Biochemist: The target is a universal stress protein from Flavobacteriaceae, with this sequence: MKNILVAIGQTKDAEKLIAQAVKFASYSNGKIWIIHVATPDPDSLIGRESGPQFIYDQRAENRKKEAAFIQNLAQAITQNHNIEAESILVQGAVSKVIREKVDKFNIDLVIAGHRRKDFLYNLFTANNKKDLVDELNVPLLAVPLH

The starting design is a 68-residue minibinder: DEIFILYDGFYKDKKYRELIKEYIDAVENGAESEKIYNVLQKLKRFFKSEGNEDAIEIAEFLMSELSQ

In silico complex, binder last:
């Protein structure tokens, strides 16, 4: 097992998720891919593509900061642990983007966080069919976040 | 701070669901590391019977973390 995808939704969760990814990559001689799927802008009431120009300019600057942040995380992994790491910033629906990158980069394991105990309940009730686990043809390590 | 193994190919399997529920219950109830290790061994045996090398390696990793 050599290609590990770490999905990070919020910057505050990065340390915990990366620590877990580093432990497994050290165990497996793996490579780490850090992915951040950009979330909707807080002003999404007016739509992402149709907002005022000042909101559009702020969105572009925020995207640059997000890209730099995950690039720095990947650099820190290599510098601190001698593990090959790369960063990916994309927009879109989280589960769709992750499945596409799993296929594109031959990912063997996905590491992602969760905050709700009912996440597992929904997996076992048979009524919720579209989530990150559905159609993900590789194992997922779900790390609890607080 | 518990980590769960989720895998689309298995989550509908009755044996897998029973084992992962046992794992989750042990972790959430604060069971001793030995009990959690034993459930991970059962999961590893299940993954072995299915021939899934990636899932076996993940189960072994989680077991090694408990031994430290």
């Amino acid at each position: 097992m050599k290609n590990i995808l770490v999905a990070i939704g919020q910057t505050k969760d990065a340390e915990k998720l990366i620590a877990q990814a580093v432990k497994f990559a050290s165990y497996s001689n793996g490579k780490i891919w850090i992915i951040h799927v950009a979330t909707p802008d807080p002003d999404s009431l007016i739509g992402r593509e149709s907002g005022p120009q000042f909101i559009y300019d702020q969105r572009a600057e925020n995207r640059k900061k997000e890209a730099a942040f995950i690039q720095n995380l990947a650099q820190a992994i290599t510098q601190n642990h001698n593990i090959e790491a790369e960063s990916i910033l994309v927009q879109g629906a989280v589960s769709k983007v992750i499945r596409e990158k799993v296929d594109k980069f031959n990912i063997d394991l996905v590491i992602a966080g969760h905050r709700r105990k009912d996440f597992l309940y929904n997996l076992f009730t048979a009524n919720n069919k579209k989530d990150l686990v559905d159609e993900l043809n590789v194992p997922l390590l779900a790390v609890p976040l607080h | 701070d518990e980590i769960f193994i989720l895998y689309d190919g298995f989550y509908k399997d009755k044996k897998y669901r029973e084992l992962i529920k046992e794992y989750i219950d042990a972790v959430e109830n604060g069971a001793e590391s030995e009990k959690i290790y034993n459930v991970l061994q059962k999961l590893k045996r299940f993954f072995k019977s299915e021939g899934n090398e990636d899932a076996i390696e993940i189960a072994e990793f989680l077991m090694s973390e408990l031994s430290q």

Where do they meet?

Structural biologist: A short binder strand pairs with the target's strand around L140 to A142. The binder's third helix lies against target K23, F24 and Y27, while its first helix reaches target L120 and F124. All structures and outcomes here come from computation, with none measured experimentally.

Biochemist: Say what F61->W does to the interaction with the target.

Structural biologist: It is predicted to loosen it. Like the phenylalanine, tryptophan rests against target K23, F24 and Y27. It also reaches target L141, but binder I58 loses that same residue, so the larger ring may just crowd out a neighbor. The starting design remains the reference, our best so far.

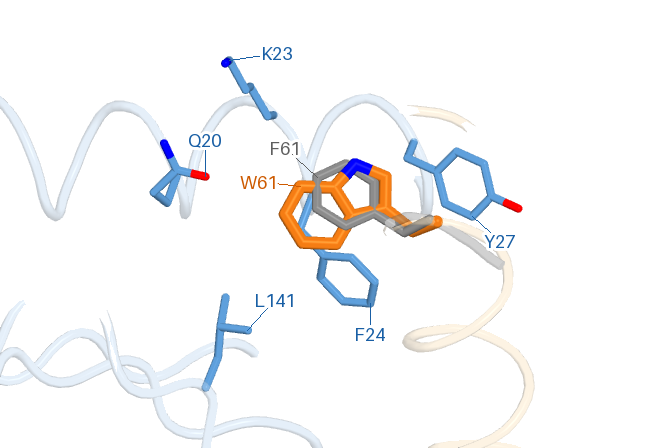
F61->W beside target K23, F24, Y27 and L141, with the old side chain gray, the new one orange and the target's residues blue. Throughout, dashed lines are the polar contacts of just the one model drawn; the description keeps to bonds found in a majority of the models.

Biochemist: Does E65->I do anything to binding at all?

Structural biologist: Yes, it weakens predicted binding. The glutamate forms a salt bridge with target K23, which isoleucine cannot do, and the variant has no reliable bound position. That charge pair probably helps locate the helix.

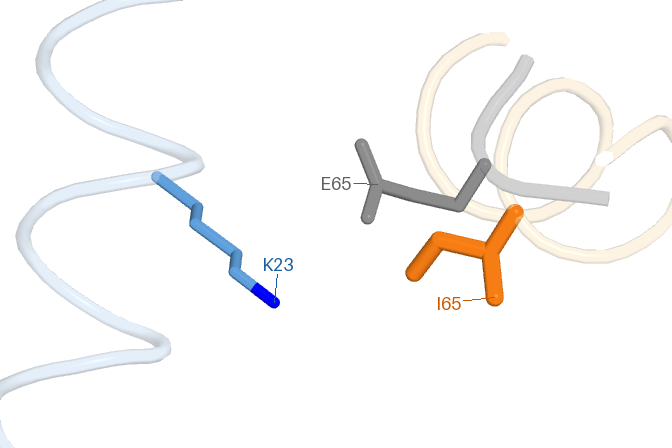
E65->I with target K23.

Biochemist: What is the net effect of F61->V?

Structural biologist: A net loss in modelled binding. Valine keeps target F24 and Y27 but falls short of K23. The binder shifts, and its I3 trades target Q20 and L141 for L120. With both a larger and a smaller residue doing worse, phenylalanine seems well sized here.

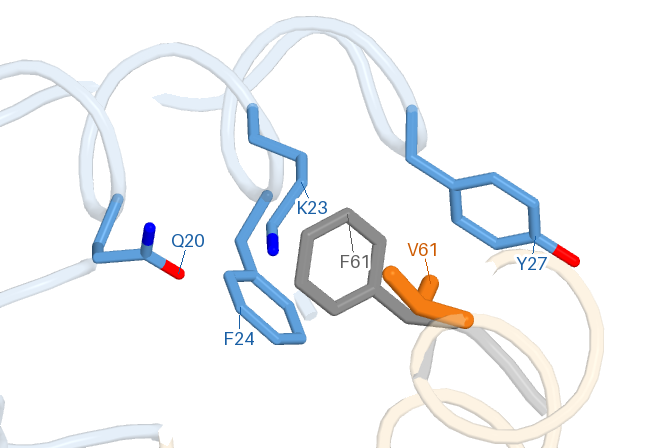
F61->V with target Q20, K23, F24 and Y27.

Biochemist: Explain briefly how E2->L + F4->Y + E28->K changes binding.

Structural biologist: It erodes predicted binding. Binder L2 gains packing against target K16 and P144, and position 28, marginal before, has no stable partner. Binder Y4 hydrogen-bonds to target Q20 and touches L141, but gives up the phenylalanine's L120 contact and backbone hydrogen bond to A142. Weaker strand pairing may outweigh the gains, though the swaps can't be separated.

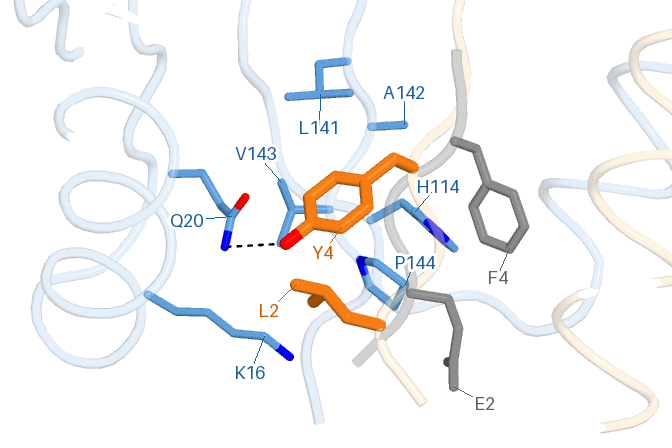
F4->Y and E2->L with target K16, Q20, L141, A142 and P144.

Biochemist: And what does A55->M do to the interaction?

Structural biologist: It tightens the modelled interaction. Alanine only grazes target P139, whereas methionine packs against it. A long, flexible, nonpolar side chain suits the proline ring, and apparently makes up for binder I58 losing target L109 and L141. This design becomes the reference.

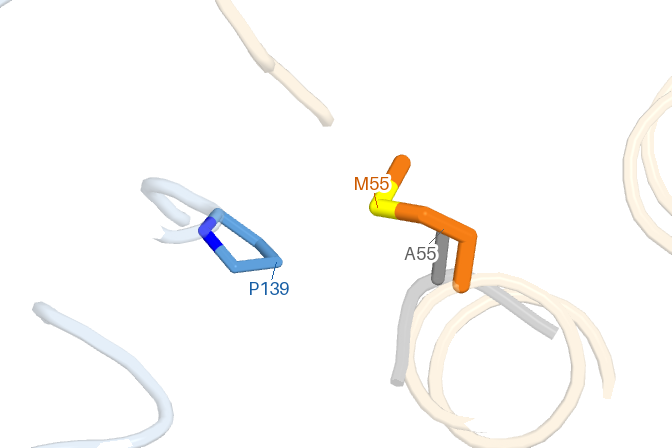
A55->M with target P139.

Biochemist: Does I3->F + I5->D + I24->A affect binding?

Structural biologist: Yes, predicted binding is much weaker. In the reference, binder I3 touches target L141, I5 skims L140 and L141, and I24 meets L120 and F124. The variant finds no dependable placement. Adding bulk, introducing charge beside leucines and trimming a hydrophobic contact could each contribute.

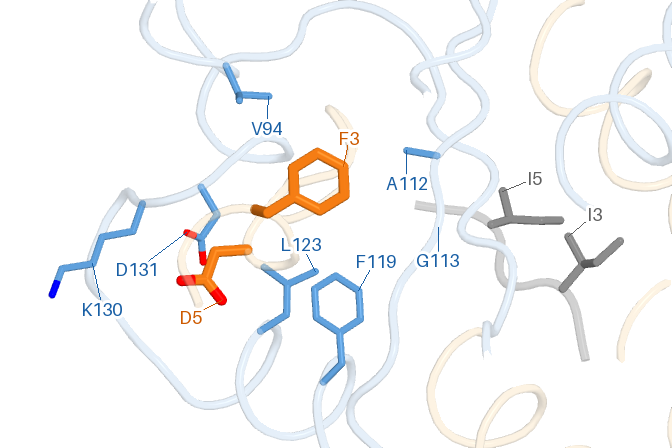
I3->F and I5->D, with the variant laid onto the earlier design's pose, near target F119, L123, K130 and D131.

Biochemist: What is the net effect of D1->E + E60->D + F61->L?

Structural biologist: A large predicted loss, with no trustworthy docked structure. Binder D1 and E60 only brush target K16 and Y27, respectively, and both swaps keep the charge. That makes the missing ring at 61 the likeliest cause, although it isn't isolated.

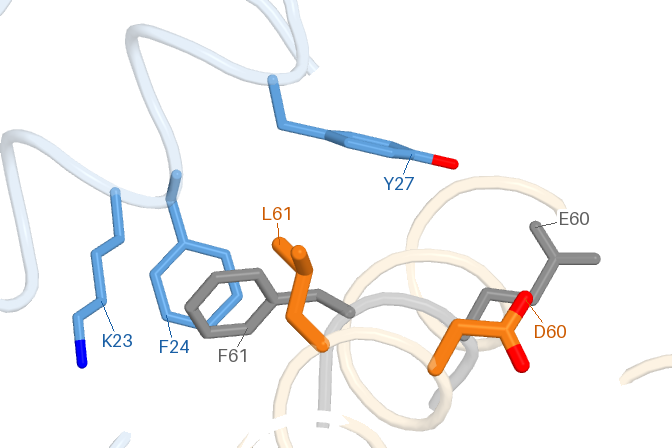
F61->L and E60->D with target K23, F24 and Y27.

Biochemist: How does D54->Q + E60->W + F61->W change binding?

Structural biologist: It erodes it badly in the prediction. Binder Q54 removes a negative charge near target D108, keeps M1 and adds P139. Binder W60 hardly reaches target Y27, W61 keeps the phenylalanine's partners, and E57 loses target F24. Tryptophan at 61 already hurts alone, but these contacts don't explain so large a drop.

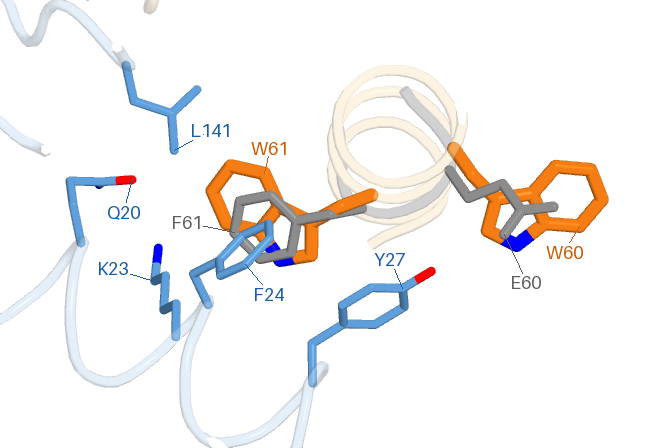
F61->W and E60->W with target K23, F24, Y27 and L141.

Biochemist: Say what L6->I + M55->F + F61->L does to the interaction.

Structural biologist: The model has it loosening sharply, with no clear binding mode. Three contact points change together: binder L6, which touches target L120 and pairs with L140; binder M55, on target P139; and binder F61, on the target helix. All stay hydrophobic, so shape presumably matters too.

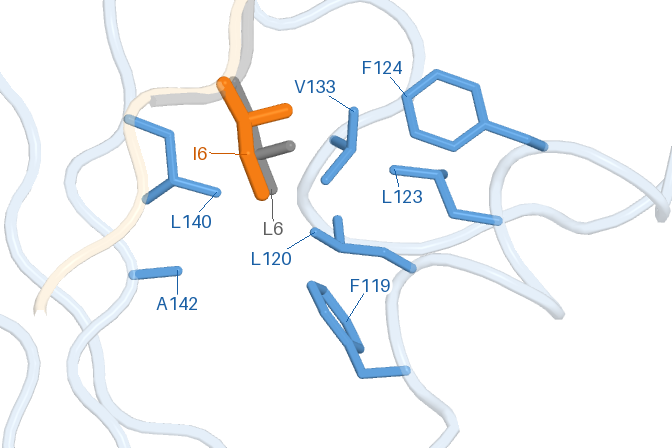
L6->I with target F119, L120, L123 and L140.

Biochemist: Does I58->M + F61->L + S64->F do anything to binding?

Structural biologist: Yes, it is expected to weaken it greatly. Binder I58 normally nestles against target M1, F24 and P139, while S64 scarcely meets Y27. Again the placement is uncertain. Every design containing F61->L shares that problem, which casts suspicion on it, though it always comes with other swaps.

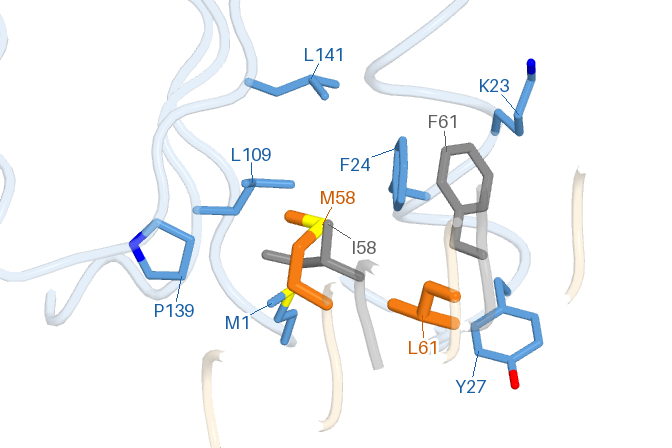
I58->M and F61->L with target M1, K23, F24, Y27 and P139.

Biochemist: What is the net effect of R17->M?

Structural biologist: A net loss in computed binding. Arginine donates a hydrogen bond to the backbone of target F124. Methionine can only pack against that residue, which seems a poorer trade. The A55->M design is still the reference.

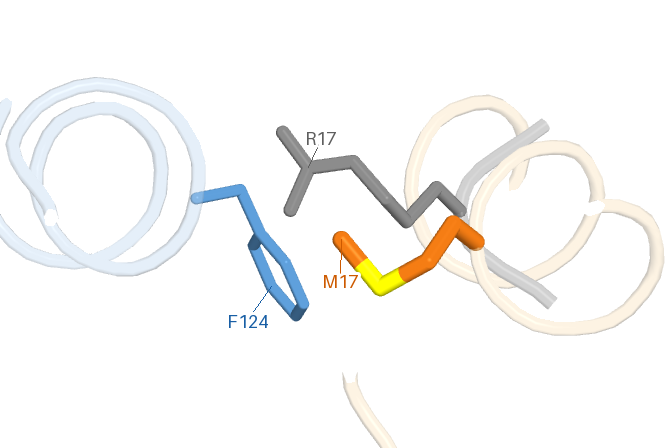
R17->M with target F124.

Biochemist: Explain how F4->P + I20->Y + D54->N changes binding.

Structural biologist: It boosts predicted binding greatly, and the binder shifts. Binder F4 touched target H114 and paired with A142. Proline, which has no backbone NH to donate, instead packs against target Q20, L141 and V143. The strand pairing slides by one residue, so binder I5 now bonds with target A142 and binder Y7 with target L140.

Binder N54 sheds the likely repulsion from target D108 and hydrogen-bonds to the backbone of target M1. Binder Y20 loses the isoleucine's contact with target F124 and gains no lasting one. No swap can take sole credit, and all three join M55 in the new reference.

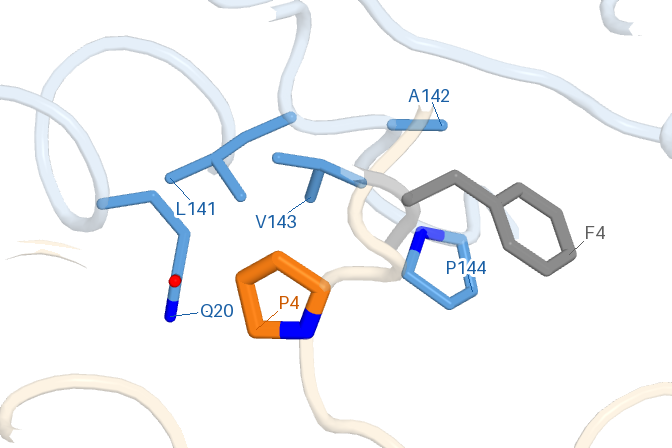
F4->P, with the old binder laid onto the new pose, beside target Q20, L141, A142 and V143.

Biochemist: What does D1->S + E2->V + M55->F do to the interaction?

Structural biologist: It loosens it considerably in the model. Position 1 stays unengaged, binder V2 firms up a faint contact with target P144, and F55 still meets target P139. But the binder moves, its L6 leaves target L141, and its N54 loses the bond to target M1. The rigid ring may fit less readily than methionine.

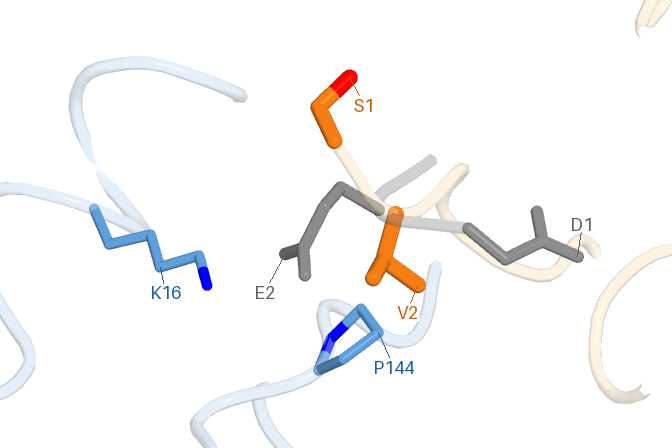
E2->V and D1->S with target K16 and P144.

Biochemist: Does I5->Y + G9->R + E60->S alter binding?

Structural biologist: Yes, it weakens predicted binding markedly. Binder Y5 keeps the backbone bond to target A142 and adds H114 and L120, while R9, like the glycine, makes only glancing contact. Binder S60 loses the glutamate's hydrogen bond to target Y27, probably being too short. Binder N54 loses its bond to target M1 as well, and the added packing doesn't appear to compensate.

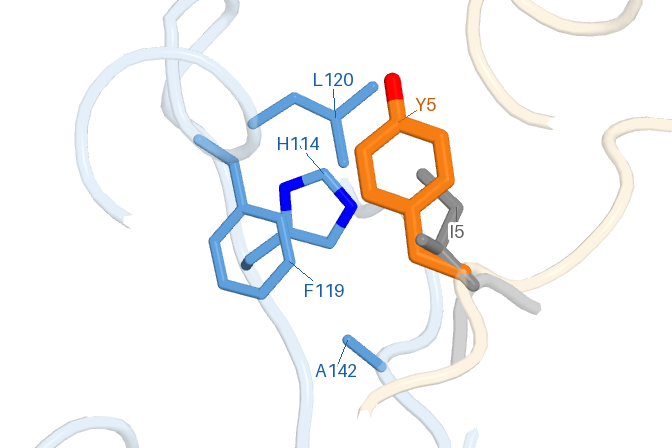
I5->Y with target H114, F119, L120 and A142.

Biochemist: What is the net effect of E2->Q + E57->M + L62->I?

Structural biologist: A large modelled loss. Position 2 stays peripheral, and binder I62 keeps target L141. Binder M57 retains target Y27 and S28 and adds F24, but loses the glutamate's hydrogen bond to the target M1 backbone. The bonds from binder N54 and E60 go too, suggesting that these polar contacts support one another.

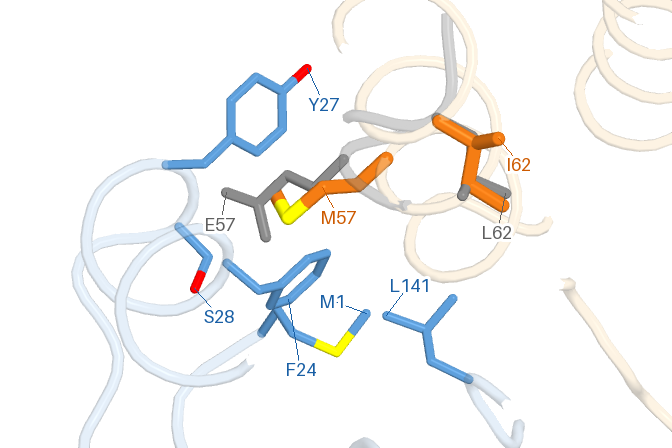
E57->M and L62->I with target M1, F24, Y27, S28 and L141.

Biochemist: How does E2->N change binding?

Structural biologist: It erodes predicted binding. Glutamate only skims target P144, and asparagine is similarly tentative with K16, P144 and H146, so local contacts don't explain it. Farther away, binder L6 loses target L141, Y7 loses target A142, and N54 bonds to target K2 and D108 instead of M1.

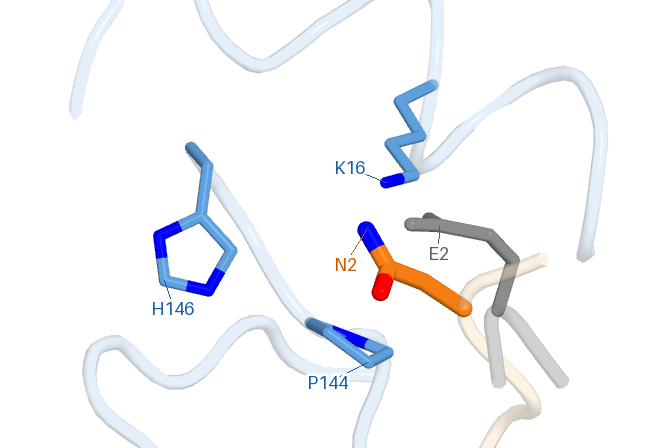
E2->N with target K16, P144 and H146.

Biochemist: Say what P4->L + Y7->A + M55->A does to the interaction.

Structural biologist: It is predicted to loosen it severely. Binder L4 loses the proline's snug fit on target Q20, L141 and V143. Binder A7 gives up the tyrosine's packing on target V133, L140 and A142, plus its backbone bond, and A55 hardly reaches target P139. The binder shifts, plausibly because three supports go at once.

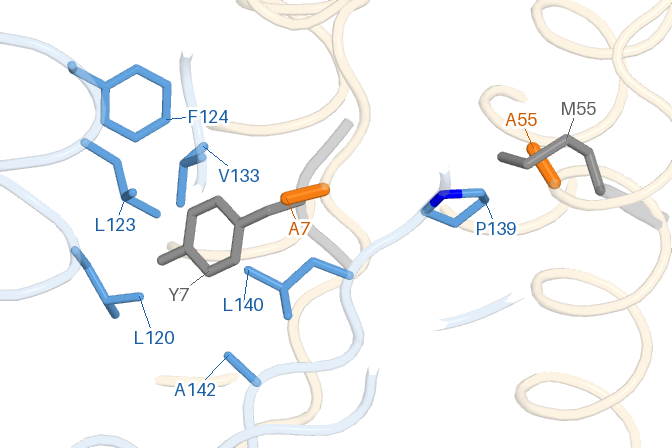
Y7->A and M55->A with target V133, P139, L140 and A142.

Biochemist: Which design comes out best overall?

Structural biologist: The one carrying F4->P + I20->Y + D54->N + A55->M. It has a confidently modelled interface and is predicted to bind far better than the starting design.

Its sequence is: DEIPILYDGFYKDKKYRELYKEYIDAVENGAESEKIYNVLQKLKRFFKSEGNENMIEIAEFLMSELSQ

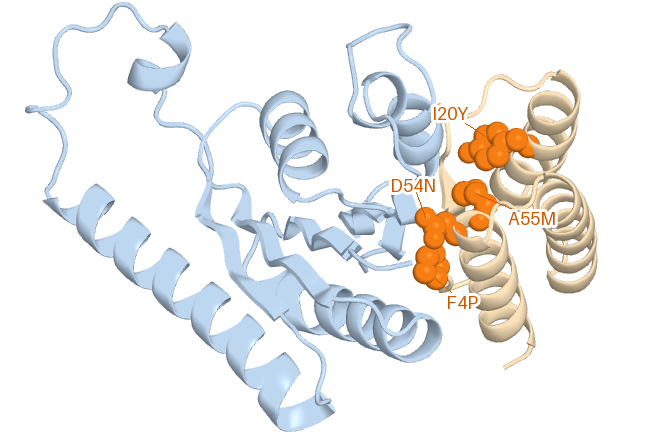
The whole final complex, with the target pale blue, the binder pale orange and side chains that differ from the start as orange spheres.

Biochemist: So what does this target want from a binder?

Structural biologist: The predictions favor a paired strand beside a closely fitted helix. On the strand, binder I5 and Y7 make backbone bonds to target A142 and L140, while P4, L6 and the Y7 ring cover the largely nonpolar surface around them.

On the helix, they favor methionine at 55 against target P139, and phenylalanine at 61 against target K23, F24 and Y27, supported by hydrophobic I58 and L62. Polar residues complete the fit: neutral N54 and acidic E57 bond to the target M1 backbone, E60 to target Y27, and E65 pairs with target K23. Of these positions, only 55, 61 and 65 have evidence from single swaps.

They disfavor enlarging or shrinking F61, cutting back M55, and trading a salt bridge or hydrogen bond for a nonpolar side chain. Extra packing isn't worth pursuing when it costs the contacts that hold the strand and helix in place.